A minibinder against cytochrome c4

A threonine flanked by two leucines marked this site on cytochrome c4 from Burkholderiaceae, offering hydrogen bonds amid largely nonpolar surface. All structures and binding changes here were computed rather than measured, reflecting a prediction model's assessment of each interface.

Target: MIGPRSVNMLRAGLRPLSVAALVGFASTCHAQSAANVQDTADGAESPFIATCVACHGALGAGTVTGGPRLAGKDPDYLAHALSMFKAGTRRSAVMQTVALTLSDSEIRELATFFSKQDPPLAEGAPPQQSLVLAGKQLAETGTGSDIPACFSCHAAGGKGNGARFPSIAGEPAAFVVARLHEFQARAKGKTPAPGTMTAVAATLNDAQIEAVAAYLSVTGP

Starting binder: MKSERELERLLGPRHAASYRALPPAAREAFYAWFGQPAHFERLRRILATRDGRRLISAVFRELSQ

Predicted starting complex, target first:
Amino acid sequence: MIGPRSVNMLRAGLRPLSVAALVGFASTCHAQSAANVQDTADGAESPFIATCVACHGALGAGTVTGGPRLAGKDPDYLAHALSMFKAGTRRSAVMQTVALTLSDSEIRELATFFSKQDPPLAEGAPPQQSLVLAGKQLAETGTGSDIPACFSCHAAGGKGNGARFPSIAGEPAAFVVARLHEFQARAKGKTPAPGTMTAVAATLNDAQIEAVAAYLSVTGP
Amino acid sequence: MKSERELERLLGPRHAASYRALPPAAREAFYAWFGQPAHFERLRRILATRDGRRLISAVFRELSQ
């Protein structure tokens, strides 16, 4: 009575491959970028600065779907990050392609511009308060000798301490989650050097990553 | 600004199809960056190599999410 033809339609309706693969990678650039570019036209001083905000939000505020905050970060950190993308030593196909189009002087110009910005946090649904409270505890106190407090290196309130310890306050939660997972992947099968983010990320579980990401996303820069 | 037709011609048939299949915001962001004449020429140089063509394929995979 029920034919195998329904199975084929279920497989065609199982576009969940598109959904499942895309949800975690829902390109934060495409949906948020167009709106942010419209909102930041006054703040853009050159055409390629305006184009950066298409993915990184108004004045580099970040986007809730994963474009990291550029605003207020140490200029040497930003320049070094762009150089690492250009060389491929920090992985992102989009950012590597962007960085390959930039000269060293353009990298410095972008780093200097965004380091001076202080826009409000990216808009988004507030995270659950229980996650925020758990993340706050991790960031401020850590867990004894196992997980260091995030702010012991990234400074009070996550505001950063030079190029080595960039600001993390106000980073979009999706970016924090993805970045910590990237550090964990780098740590796999290795003994990371103490005091590196690779070593720190290796100590975190997924619940702790989600909590600290939620807290940082609502922490004022 | 280069036109979208010029950009699609530079990309070639396969990458142009991927570009057209992007969500509208991602397609607009890609065009806003690479439609600028200086960046268009840099994209031409990227696409001239096998590693560069693989990189652009990876870009379209990331932007399709």

Initially, binder Trp33 and Arg42 hydrogen-bonded to that threonine, Thr101, while binder Phe34 and His39 packed against it. The binder's fifth helix lay along target Ala93, Val94, Gln96 and Thr97. Each round made substitutions in the working design, the best binder so far.

1. With Ala26→Phe and Val59→Phe, predicted association improved, and both were kept. Binder Phe59 met target Ala93, Val94 and Thr97, as valine had, while Phe26 found no steady partner. The larger ring at 59 may have covered that patch better, but the pose shifted and neither substitution was tested alone.

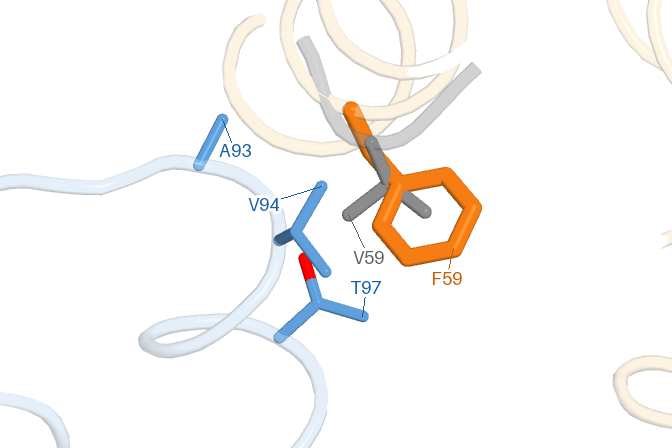
Val59→Phe beside target Ala93, Val94 and Thr97, with the old side chain gray (overlaid on the new pose), the new one orange and target residues blue. In every panel, a dashed line is a polar contact in that particular model; the text counts only contacts that most of the models share.

2. When Pro24→Ile, Phe34→Arg and Leu63→Phe were applied, binding was expected to weaken sharply, and they were dropped. No reliable pose emerged. Binder Phe34 had covered target Thr97 and Thr101, and Leu63 had met target Val94, whereas Pro24 lacked steady contact. Burying a charge at 34 was one plausible cause.

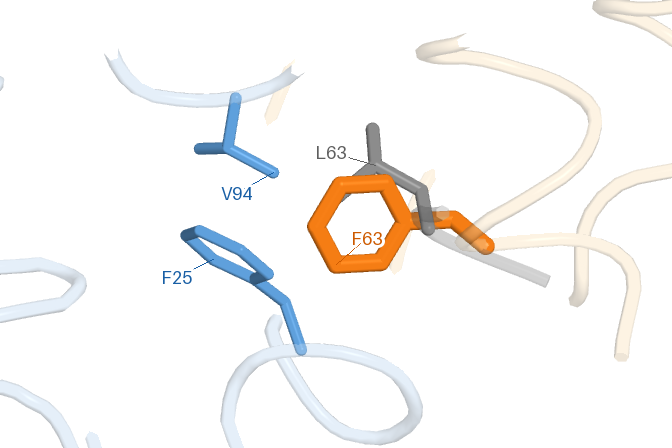
Leu63→Phe with target Phe25 and Val94.

3. The binder was altered by Phe26→Tyr, His39→Glu and Leu55→Trp. Its predicted grip loosened greatly, leaving the working design unchanged. The model could not place this variant confidently. Glutamate may have suited target Phe48 less than histidine did, or tryptophan crowded leucine's place against target Ala93 and Gln96.

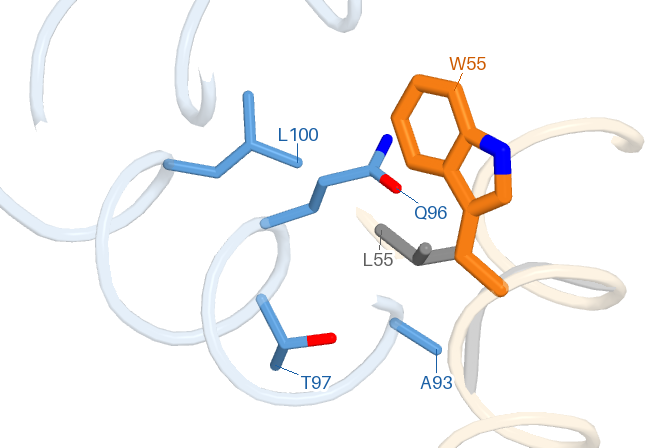
Leu55→Trp, overlaid on the earlier pose, with target Ala93, Gln96, Thr97 and Leu100.

4. With His39→Arg and Ser64→Pro, modelled association improved, and both were carried forward. Binder Arg39, on the fourth helix, retained contact with target Phe48 and added a hydrogen bond to the Thr101 backbone and a salt bridge to Glu106. Position 64 had no steady partner, so arginine probably contributed more, even though binder Glu62 let go of target Val94.

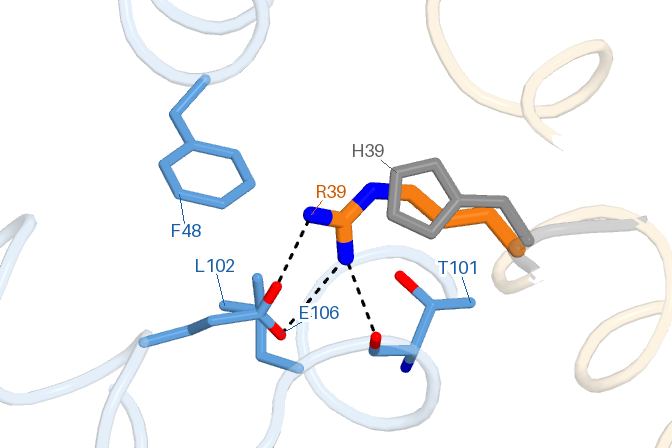
His39→Arg with target Phe48, Thr101, Leu102 and Glu106.

5. When Phe26→Met, Arg39→Asn and Glu62→Leu were introduced, predicted binding weakened severely, and none survived. The pose became uncertain. Binder Phe26 had by now rested on target Cys55. Asparagine could not preserve the salt bridge, nor leucine's side chain a hydrogen bond to the target's Ala93 backbone, so several losses may have combined.

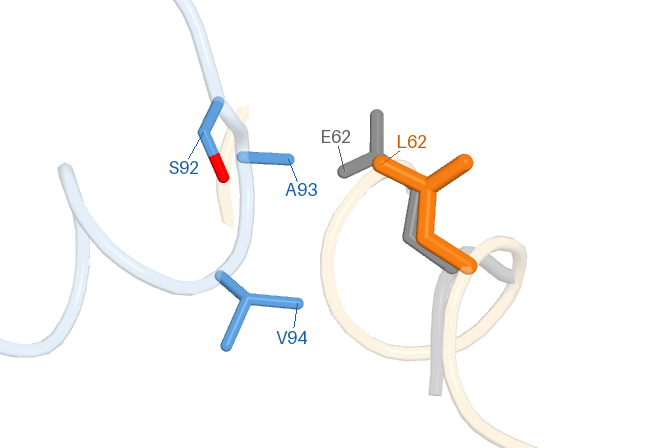
Glu62→Leu with target Ser92, Ala93 and Val94.

6. The binder received Trp33→Tyr and Leu55→Ala. Its computed grip loosened greatly, and both were discarded. Binder Trp33 had packed against target Phe48, Thr51 and Leu102, and Leu55 against target Ala93 and Gln96. Shrinking both probably removed too much nonpolar surface, although no dependable pose remained to inspect.

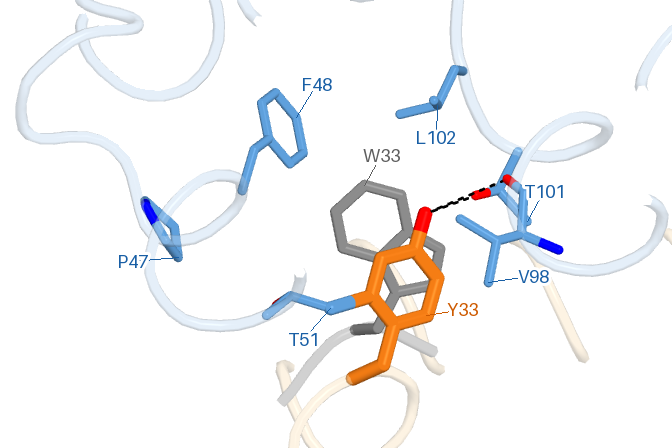
Trp33→Tyr with target Phe48, Thr51, Thr101 and Leu102.

7. With Arg42→Val, Ile46→Thr and Leu55→Val, predicted association deteriorated sharply, and the working design stood. Binder Val42 still touched target Thr101 but lacked arginine's bond to its backbone and salt bridge to target Glu106. Binder Thr46 stayed against target Leu100, while Val55 only grazed the target. New contacts between binder Arg39 and target Thr101 apparently could not compensate.

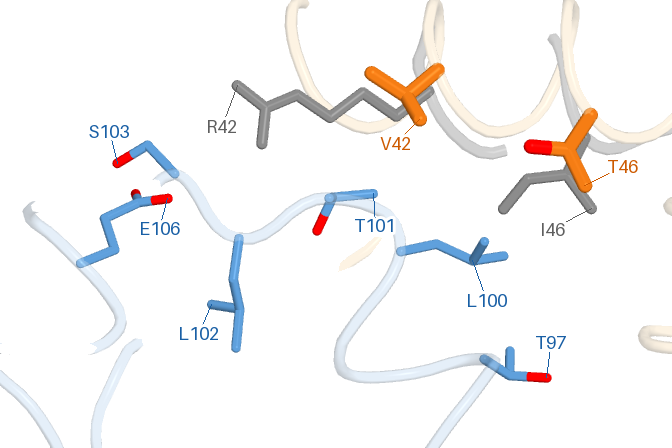
Arg42→Val and Ile46→Thr with target Leu100, Thr101 and Glu106.

8. When Arg39→Asn and Leu55→Asn were applied, binding was expected to weaken greatly, and neither was kept. No convincing complex formed. Short, neutral and polar, asparagine seemed a poor replacement both for the charge facing target Glu106 and for the hydrocarbon against target Ala93 and Gln96.

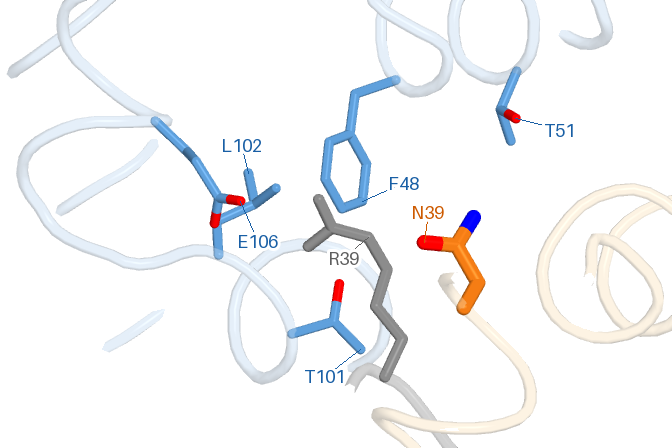
Arg39→Asn with target Phe48, Thr101 and Glu106.

9. The binder was altered by Trp33→Tyr and Ile56→Phe. Its modelled grip loosened severely, and both were dropped. Binder Tyr33 hydrogen-bonded to target Thr101 and the Val98 backbone but lost Phe48 and Leu102. Binder Phe56 retained target Thr97, while binder Phe34 left Thr101. The extra hydrogen bond seemed a poor trade for packing, though bulk at 56 may also have mattered.

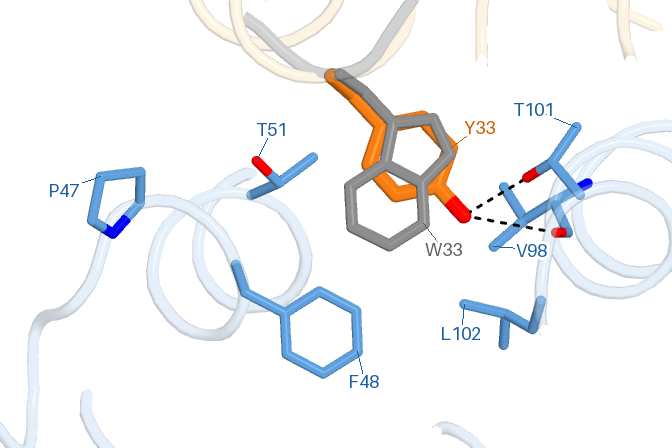
Trp33→Tyr with target Phe48, Val98, Thr101 and Leu102.

10. With Phe26→Ala and Phe59→Val, predicted association deteriorated, so both rings stayed. Binder position 26 lost target Cys55. Valine still reached target Val94 and Thr97 and added Ala93, and binder Glu62 regained its bond to the Val94 backbone. Aromatic surface at one or both positions appeared to be worth more.

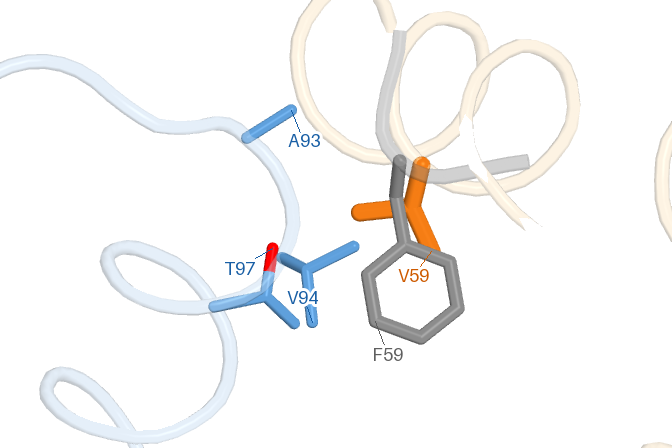
Phe59→Val with target Ala93, Val94 and Thr97.

11. When Trp33→Asn, Arg42→Asn and Leu55→Tyr were introduced, computed binding weakened greatly, and all were discarded. The binder found no settled placement. It had given up a ring and a charge that both engaged target Thr101, probably damage enough however tyrosine fitted beside target Ala93 and Gln96.

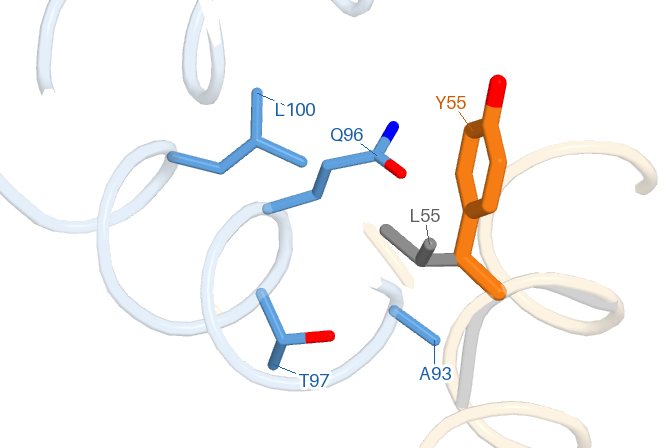
Leu55→Tyr, overlaid on the earlier pose, with target Ala93, Gln96, Thr97 and Leu100.

12. The binder received Ala29→Val and Trp33→Phe. Its predicted grip tightened, and both entered the working design. On the binder's third helix, Val29 packed against target Thr51 and Ala54, which alanine had only brushed. Phenylalanine kept target Phe48, Thr51 and Leu102 without tryptophan's hydrogen bond to Thr101. Binder Arg39 also traded its bond there for packing, suggesting that fit outweighed these two bonds.

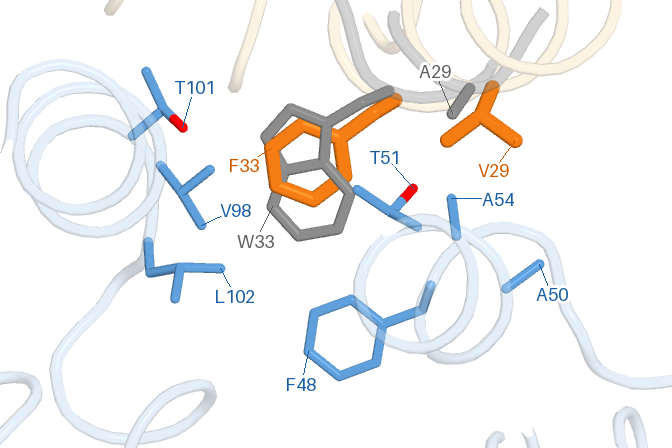
Trp33→Phe and Ala29→Val with target Phe48, Thr51, Ala54 and Leu102.

13. With Phe33→Trp and Phe59→Val, modelled association deteriorated, and both phenylalanines were retained. The pose shifted and both hydrogen bonds to target Thr101 returned, but binder Val29 lost target Thr51 and position 59 lost target Thr97. Again, packing seemed to count for more.

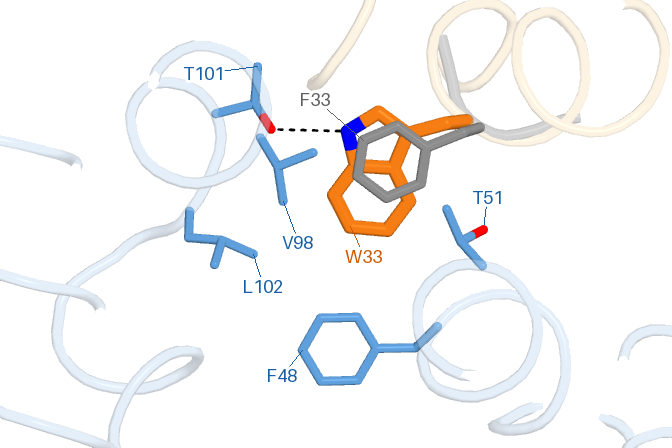
Phe33→Trp, the old binder overlaid on the new pose, with target Phe48, Thr51 and Thr101.

14. When Phe33→Leu and Glu62→Ile were applied, binding was expected to weaken sharply, and neither was adopted. No trustworthy pose remained. Leucine may have underfilled the space among target Phe48, Thr51 and Leu102, while isoleucine could not replace glutamate's hydrogen bond to the target's Ala93 backbone.

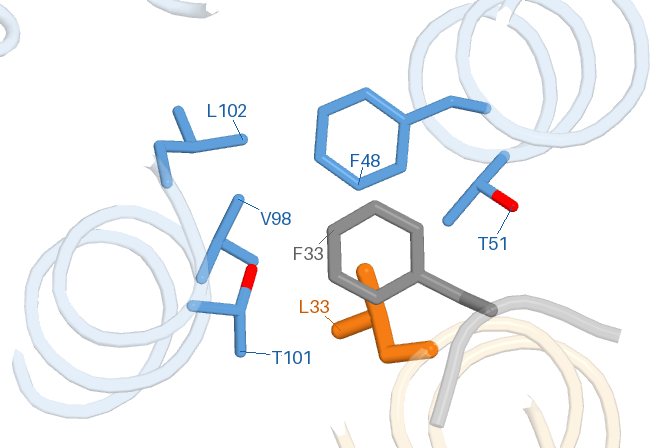
Phe33→Leu with target Phe48, Thr51 and Leu102.

15. The binder was altered by Ala32→Arg, Glu41→Arg and Gln65→Phe. Its computed grip tightened, and all three were kept. Binder Arg32 lay against target Pro47, which alanine had scarcely reached, while positions 41 and 65 had no steady partners. The pose shifted, parting binder Val29 from target Ala54 and binder Phe59 from target Ala93, so the contacts explained the gain only partly.

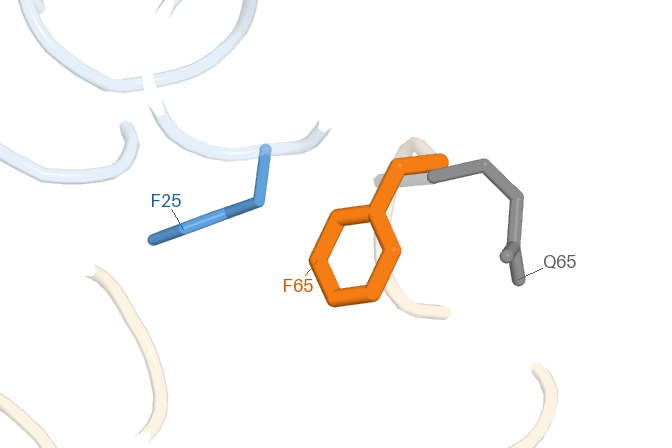
Gln65→Phe, the old binder overlaid on the new pose, with target Phe25.

16. With Phe26→Leu and Phe33→Arg, predicted association deteriorated severely, and the working design stood. Binder Phe26 had been resting on target Ala54, and Phe33 on target Thr51 and Leu102. A charge in that largely nonpolar seat was the likelier problem, but the pose was too uncertain to tell.

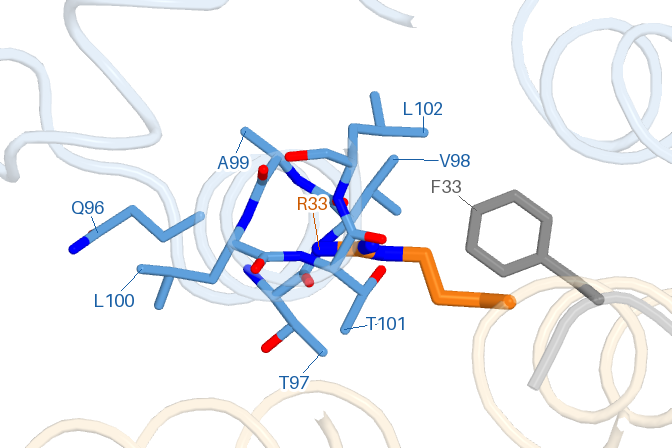
Phe33→Arg, overlaid on the earlier pose, with target Val98, Thr101 and Leu102.

17. When Arg32→Trp and Ile56→Leu were introduced, modelled binding weakened, and both were dropped. Tryptophan kept contact with target Pro47, but leucine only skimmed target Thr97, where isoleucine had packed. Lost fit or lost charge may have outweighed the shifted pose's new contacts, from binder Phe33 and Phe59 to target Val98 and Ala93 respectively.

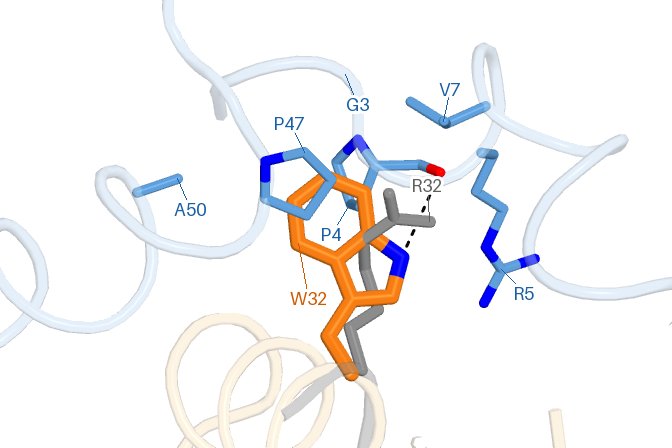
Arg32→Trp, the old binder overlaid on the new pose, with target Pro4, Arg5, Pro47 and Ala50.

The best design came from round 15 and was predicted to bind far better than the starting binder.

Final binder: MKSERELERLLGPRHAASYRALPPAFREVFYRFFGQPARFRRLRRILATRDGRRLISAFFRELPF

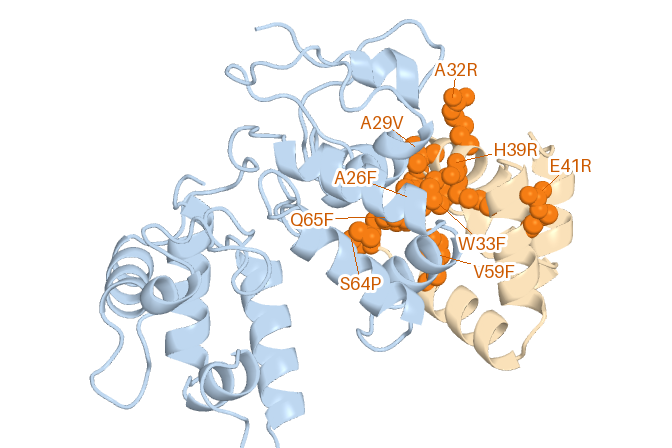
The final complex, with the target pale blue, the binder pale orange and side chains that differ from the start as orange spheres.

The predictions favored nonpolar packing around target Thr101, bordered by positive charge. Binder position 33 did best as phenylalanine against target Thr51 and Leu102, in company with binder Val29. Binder Phe34 covered target Thr97 and Thr101, while arginines at 39 and 42 paired with target Glu106. Along the target's Ala93 to Thr97 stretch, the preferred binder residues were Leu55, Ile56 and Phe59, with Glu62 bonding to the backbone. Binder Phe26 and Arg32 extended the interface to target Ala54 and Pro47.

The predictions disfavored variants that put charge at 33 or 34, removed either bridging arginine, made 62 hydrophobic, replaced Leu55 or Ile56, or gained hydrogen bonds at the expense of packing. Because substitutions always came in groups, each positional preference remained an inference.